The starting design was a 64-residue, three-helix minibinder lying against the protein component of bacterial ribonuclease P.

Target sequence: MREYSFPKSHRIKKRRDYIELSKSGNRIQDRYFIVLYKKNQLLGSRLGITVSKKVGGAVNRNRLKRIIREAYRLNRKHLTEHIDINIIVKKLASNIQFEIVLPSLKTILDRACEKK

Starting binder: SDEEMFERLYDIVYSTLQEQDEDPDESEAREIAEILLDLVKEMRNGNIDFDDIIDIFDAIFIDQ

Predicted starting complex, target first:
Amino acid sequence: MREYSFPKSHRIKKRRDYIELSKSGNRIQDRYFIVLYKKNQLLGSRLGITVSKKVGGAVNRNRLKRIIREAYRLNRKHLTEHIDINIIVKKLASNIQFEIVLPSLKTILDRACEKK
Amino acid sequence: SDEEMFERLYDIVYSTLQEQDEDPDESEAREIAEILLDLVKEMRNGNIDFDDIIDIFDAIFIDQ
Repeated sequence: MREYSFPKSHRIKKRRDYIELSKSGNRIQDRYFIVLYKKNQLLGSRLGITVSKKVGGAVNRNRLKRIIREAYRLNRKHLTEHIDINIIVKKLASNIQFEIVLPSLKTILDRACEKK
Repeated sequence: SDEEMFERLYDIVYSTLQEQDEDPDESEAREIAEILLDLVKEMRNGNIDFDDIIDIFDAIFIDQ
């Protein structure tokens, strides 16, 4: 049986959810990412990844989503709460590699879970 | 003034919603405009730049 893709229940899908994240004021950013997050009352954390067309073409945007999902998957075991997270990719991250994404997201997720 | 900026932001948000659907929700447009107004104030304080505001705005509207 083949390993499956990121489950749909772990994804933020509705505009209402993105509005609520943006209203919450919980924002952490660095030179590559803006991360919006909010504690949820669901059975697990949910991930959104925003890569606008200004960051790159469709192939590159899909590459960025894939490496960010993988970095999130490796770091999510450190999450101490169920949170909704939208990772917004800045233009400067257009050519970012997994080796930079992985530690960057670890630092961001650690900070998000430490805030009360 | 904040009132004039809100009205401009509301018009932009409402137009963006119209491009995506036939019948925009005015309450939703108001909420998004309030978010954008707060971000403009953070930009004035030097906490984010205009590109950050565009990125956050896009995140609300990009098809998921």

Binder helix 2 ran along a basic target helix, setting Ile32 and Ile35 against target Ile19 and pairing glutamates with target Arg15, Arg16 and Lys23. Helix 3 crossed the target's strands at Ile34, Thr50 and Ile88, and the binder's tail reached target Tyr18. Every structure and effect on binding described here was computed by a predictive model, not measured. Each candidate carried several edits to the incumbent, the best binder so far.

The first candidate changed Asp52 to Tyr, Phe61 to Glu and Gln64 to Trp. On the target, Asp52 had engaged Gln29, Ile34 and Lys90, Phe61 had grazed Arg15, and Gln64 had rested on Tyr18. Computed binding went down sharply. No reliable pose emerged, though losing the salt bridge to Lys90 may have contributed.

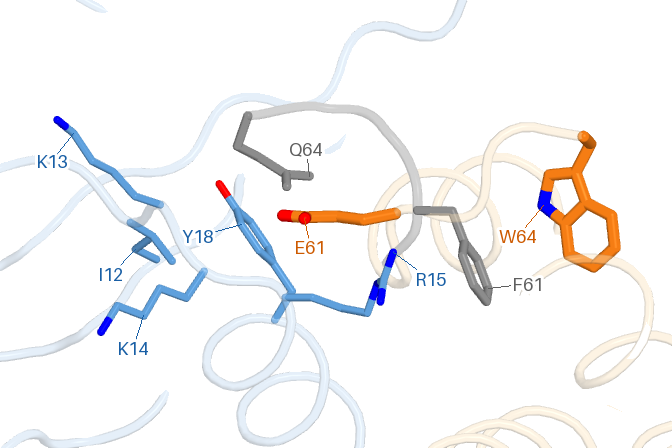
Gln64 to Trp and Phe61 to Glu near target Arg15 and Tyr18, with old side chains gray, new ones orange and target residues blue. Here and below, any dashes link polar atoms that lie close in one sampled model; the text follows the consensus of the predictions, so the two can differ.

Next came Ala59 to His and Ile60 to Trp, where helix 3 had met target Thr50, Ile88 and Arg15. This candidate ranked far lower and could not be placed with confidence. Two bulky rings plausibly kept the helix from seating.

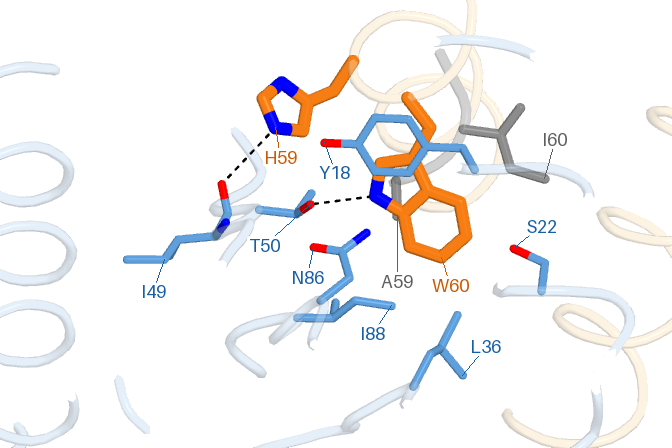
Ile60 to Trp and Ala59 to His among target Tyr18, Thr50 and Ile88.

Leu17 to Tyr, Glu28 to Asn and Ile60 to Asn altered three neighbors of target Arg15, including its salt-bridge partner Glu28. The edits were predicted to impair binding severely. The pose was uncertain, but Arg15 had presumably lost both a countercharge and nonpolar cover.

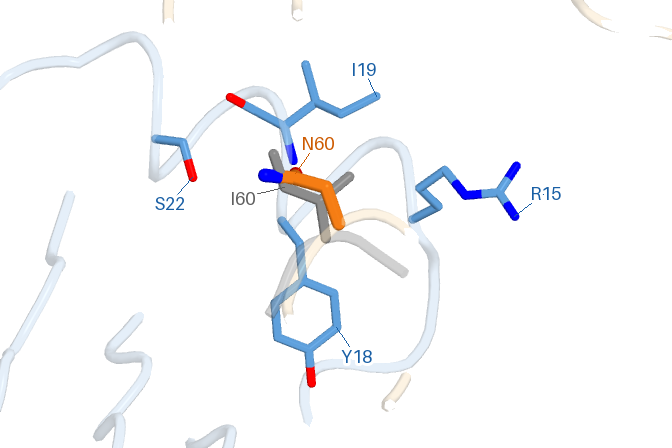
Ile60 to Asn beside target Arg15, Tyr18 and Ile19.

Ile32 to Leu changed a contact with target Ile19, while Ile48 to Ala shortened a loop residue that brushed target Arg27 and Gln29. The pair was far inferior by the score and gave no dependable pose. Side-chain shape may have mattered, at the interface or within the binder's own fold.

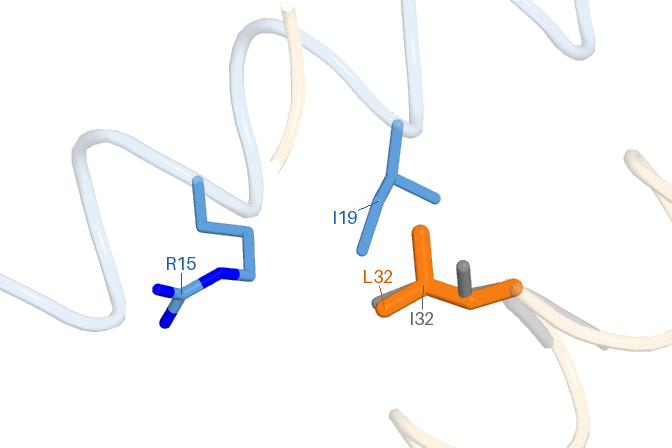
Ile32 to Leu next to target Arg15 and Ile19.

Glu7 to Asp, away from the interface, accompanied Gln64 to His, which lay on target Tyr18. Computed binding went up, and both edits entered the incumbent. His64 kept the Tyr18 contact and added a hydrogen bond to target Thr50, while binder Ile60 reached target Ser22. A compact ring able both to pack and to hydrogen-bond probably suited this site.

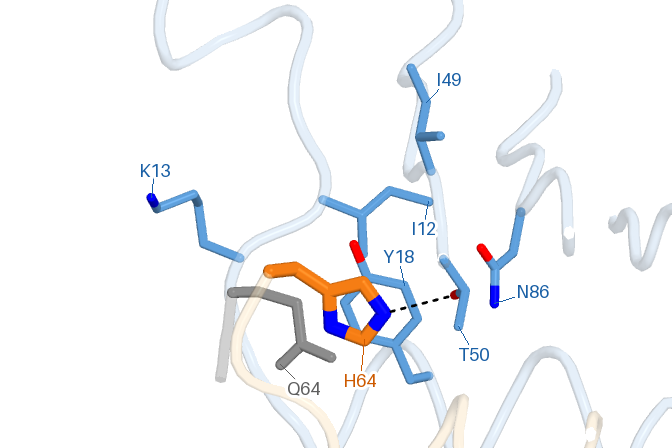
Gln64 to His with target Tyr18 and Thr50.

The following candidate combined Glu34 to Gln, at a position with no lasting target contact, and Ile62 to Met, over target Thr50 and Ser52. Its rank was essentially unchanged, so the incumbent stayed. Met62 additionally touched target Val51 and binder Glu28 paired with target Arg16, without evident benefit.

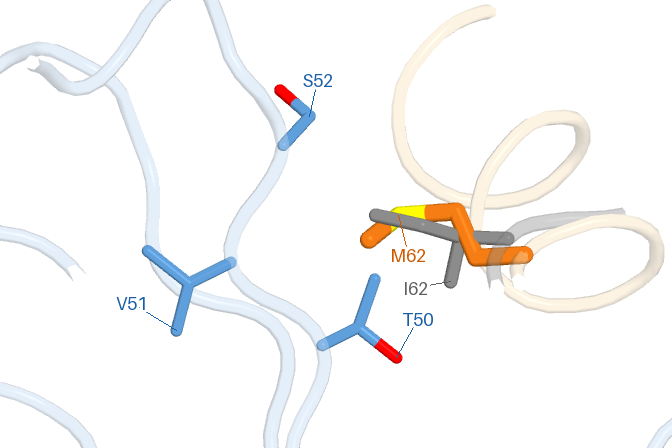
Ile62 to Met along target Thr50, Val51 and Ser52.

Ile35 to Lys, Glu42 to Ser and Ala59 to Arg came together. On the target, Ile35 had covered Ser22 and Lys23, Glu42 had paired with Arg27, and Ala59 had sat on Thr50 and Ile88. The candidate ranked much lower, with no trustworthy pose. Adding positive charge against an already basic surface was a likely cause, as was crowding at position 59.

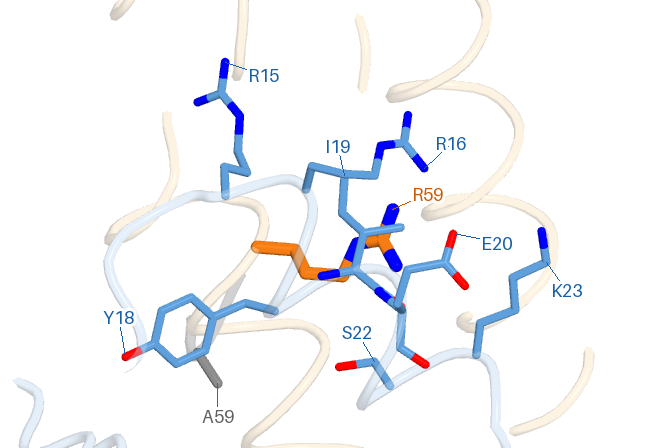
Ala59 to Arg, shown with target Tyr18, Ile19 and Ser22.

Gln18 to Glu, outside the interface, was paired with Asp55 to Leu. The aspartate had formed a salt bridge with target Lys54 and leaned on target Ile88. These edits were predicted to stabilize the complex and were carried forward. Leu55 lay against target Ile34 and Lys90, suggesting that this patch preferred a nonpolar partner. Binder Ile48, Ile54 and Asp58 gained contacts with target Arg27, Lys54 and Ser52, respectively, although Ile60 left target Ser22.

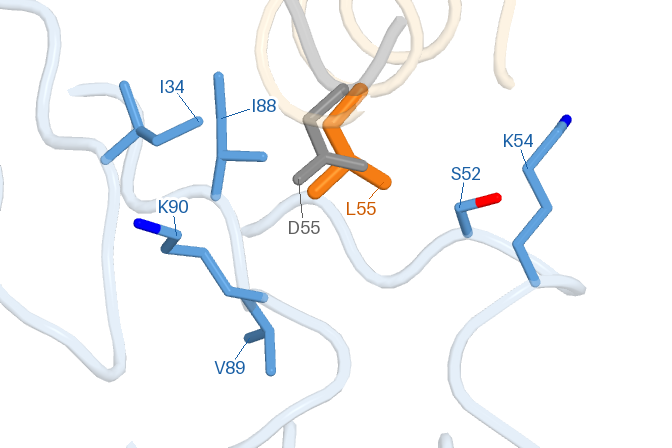
Asp55 to Leu amid target Ile34, Lys54, Ile88 and Lys90.

Thr16 to Asp and Asn47 to Leu involved peripheral residues, of which only Asn47 skimmed the target, at Arg27 and Gln29. The result was inferior by the score. The contacts stayed the same and offered no explanation.

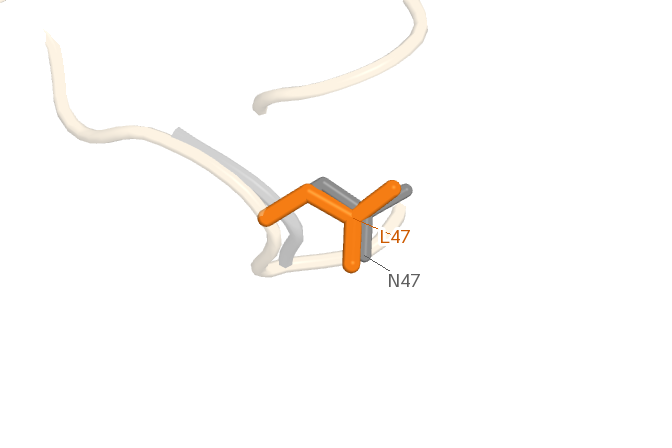
Asn47 to Leu, with no target residue near enough to draw.

Asp52 to Glu lengthened the acid held by target Gln29 and Lys90, and His64 to Ile replaced the ring at target Tyr18 and Thr50. Computed binding dropped steeply. Glu52 retained its partners, whereas Ile64 lacked the Thr50 hydrogen bond and binder Ile62 slipped off target Ser52. That pointed toward the tail, without clearing the longer acid.

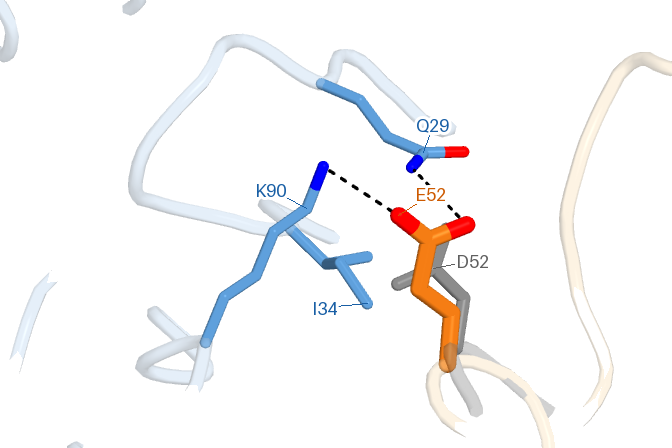
Asp52 to Glu facing target Gln29, Ile34 and Lys90.

Another candidate made Asp58 to Ser and His64 to Glu. Asp58 had bonded to target Ser52 and Lys54, and His64 to target Thr50. It ranked far below the incumbent. Ser58 held no steady contact, Glu64 only grazed target Lys14 and Ile49, and binder Ile54 lost target Lys54. Two anchors seemed to have loosened at once.

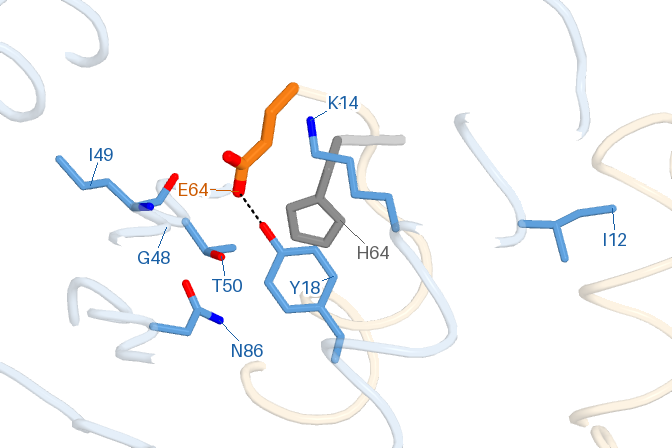
His64 to Glu near target Lys14, Tyr18, Ile49 and Thr50.

Asp21 to Glu extended a loop residue paired with target Arg15, while Asp58 to Ala removed the acid at target Ser52 and Lys54. The combination was predicted to impair binding. Glu21 preserved its salt bridge, but Ala58 lost both partners, making the missing carboxylate the likelier cause.

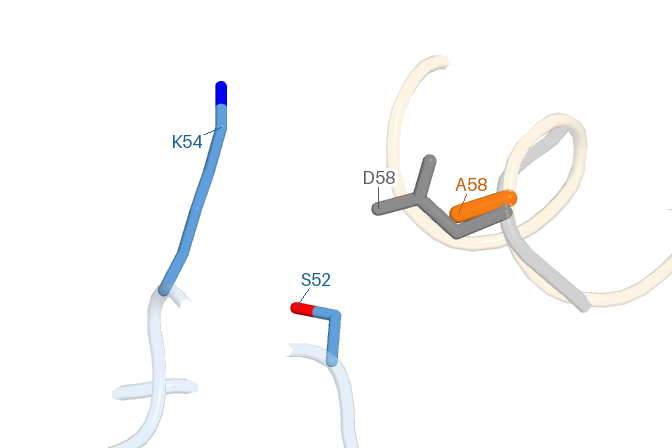
Asp58 to Ala opposite target Ser52 and Lys54.

Asp52 to Phe and His64 to Tyr put larger rings where the binder had bonded to target Gln29, Lys90 and Thr50. By the score, this candidate was greatly inferior. Phe52 lay on target Arg27, Gln29 and Ile34, and Tyr64 on target Lys14 and Tyr18, but the polar bonds vanished and binder Ile48 and Ile56 lost contacts. Aromatic packing apparently could not replace those bonds.

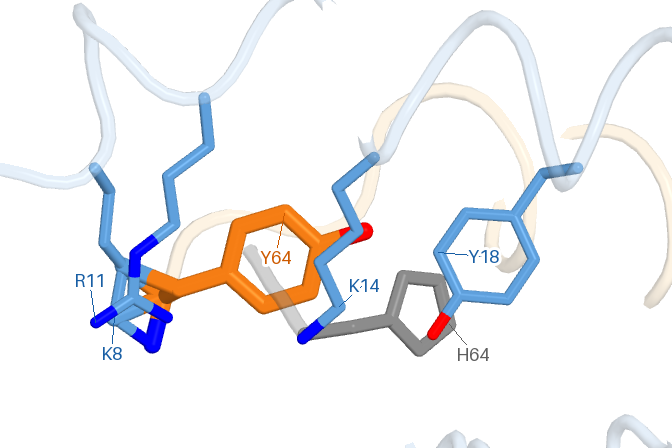
His64 to Tyr beside target Lys14 and Tyr18.

Leu17 to Ile, Glu28 to Met and Ala59 to Asp followed. Leu17 had brushed target Arg15, Glu28 had paired with it, and Ala59 had faced target Thr50 and Ile88. The set was predicted to destabilize the complex strongly. Met28 kept a contact with target Ile19 but no salt bridge, and binder Asp21 and Ile60 also left Arg15, though Glu22 picked it up. Asp59 hydrogen-bonded to target Thr50 and Asn86, perhaps too little to repay burying a charge.

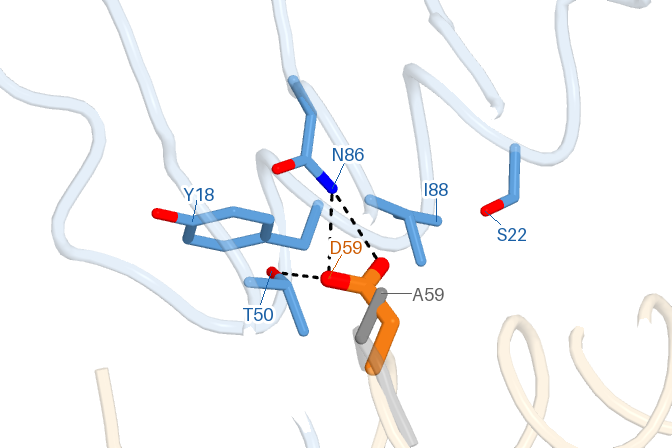
Ala59 to Asp against target Thr50, Asn86 and Ile88.

Glu31 to Lys reversed a charge that had bridged target Arg16 and Lys23, and Leu55 to Met changed the residue on target Ile34 and Lys90. Computed binding went down. Lys31 merely skimmed target Ile19, while Met55 shifted to target Ser52, Lys54 and Lys91. Either the broken salt bridges or the vacated nonpolar patch could have been responsible.

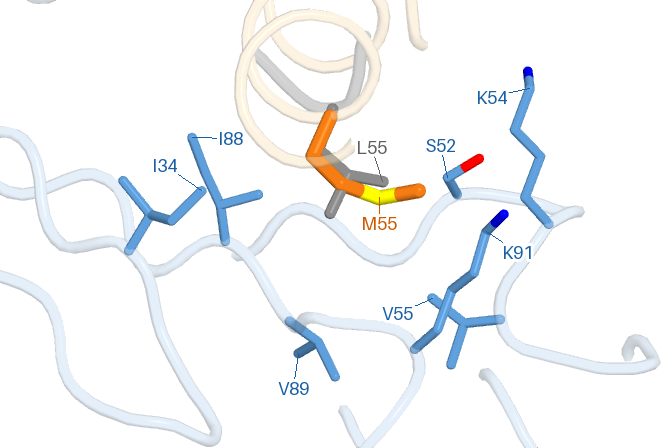
Leu55 to Met among target Ile34, Ser52, Lys54 and Lys91.

Met43 to Ala, Ala59 to Ser and Ile62 to Met were tried together. Met43 had no regular target partner, Ala59 sat on target Thr50 and Ile88, and Ile62 touched target Ser52. The candidate ranked higher and became the incumbent. Ser59 kept its packing and hydrogen-bonded to target Asn86, Met62 spanned target Thr50 through Ser52, and binder Glu31, Ile48 and Leu55 gained packing. Since Met62 had shown no benefit earlier, the small, uncharged serine was a plausible contributor, though it was never tested alone.

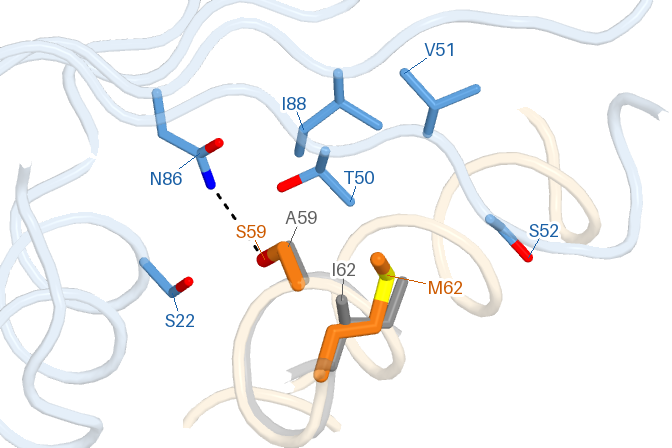
Ala59 to Ser and Ile62 to Met with target Thr50, Val51, Ser52 and Asn86.

Gln20 to Arg, Ile35 to Leu and Glu42 to Asp altered, respectively, a hydrogen bond to target Arg15, packing on target Ser22 and Lys23, and a salt bridge to target Arg27. This candidate ranked lower. Leu35 and Asp42 kept their partners, but Arg20 placed a positive charge beside Arg15, suggesting repulsion. Binder Glu28 also lost its bridge to target Arg16, and His64 moved its hydrogen bond from target Thr50 to Tyr18.

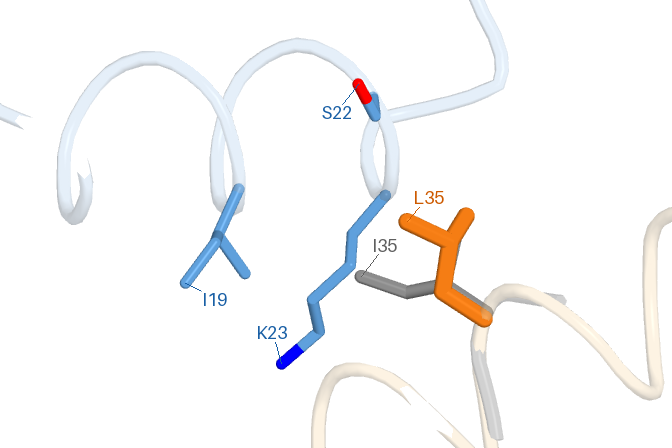
Ile35 to Leu by target Ile19, Ser22 and Lys23.

The best design therefore carried Glu7 to Asp, Gln18 to Glu, Met43 to Ala, Asp55 to Leu, Ala59 to Ser, Ile62 to Met and Gln64 to His. It ranked far higher than the start, with a confidently predicted interface.

Final binder: SDEEMFDRLYDIVYSTLEEQDEDPDESEAREIAEILLDLVKEARNGNIDFDDIILIFDSIFMDH

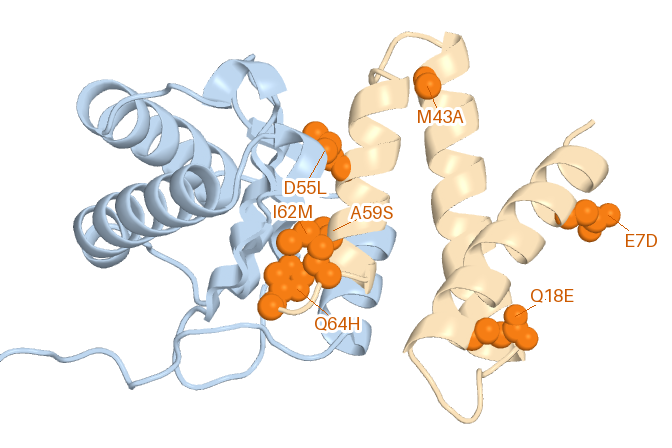
The final complex, with the target pale blue, the binder pale orange and side chains that differ from the start as orange spheres.

Because edits always came in groups, the preferences at single positions remained inferences. The predictions favored an acidic binder, with Glu28, Glu31 and Glu42 facing target Arg15, Arg16, Lys23 and Arg27, Asp52 at target Gln29 and Lys90, and Asp58 at target Ser52 and Lys54. Among these charges they favored aliphatic packing, from Ile32, Ile35 and Ile60 on the target helix and from Leu55 on target Ile34 and Ile88. Binder position 59 did best small and uncharged, position 62 accepted isoleucine or methionine, and position 64 did best as a histidine touching both target Tyr18 and Thr50. The predictions disfavored bulk or charge at 59, large aromatics at 52 or 64, loss of the paired acids, and new positive charges near the target's arginines and lysines.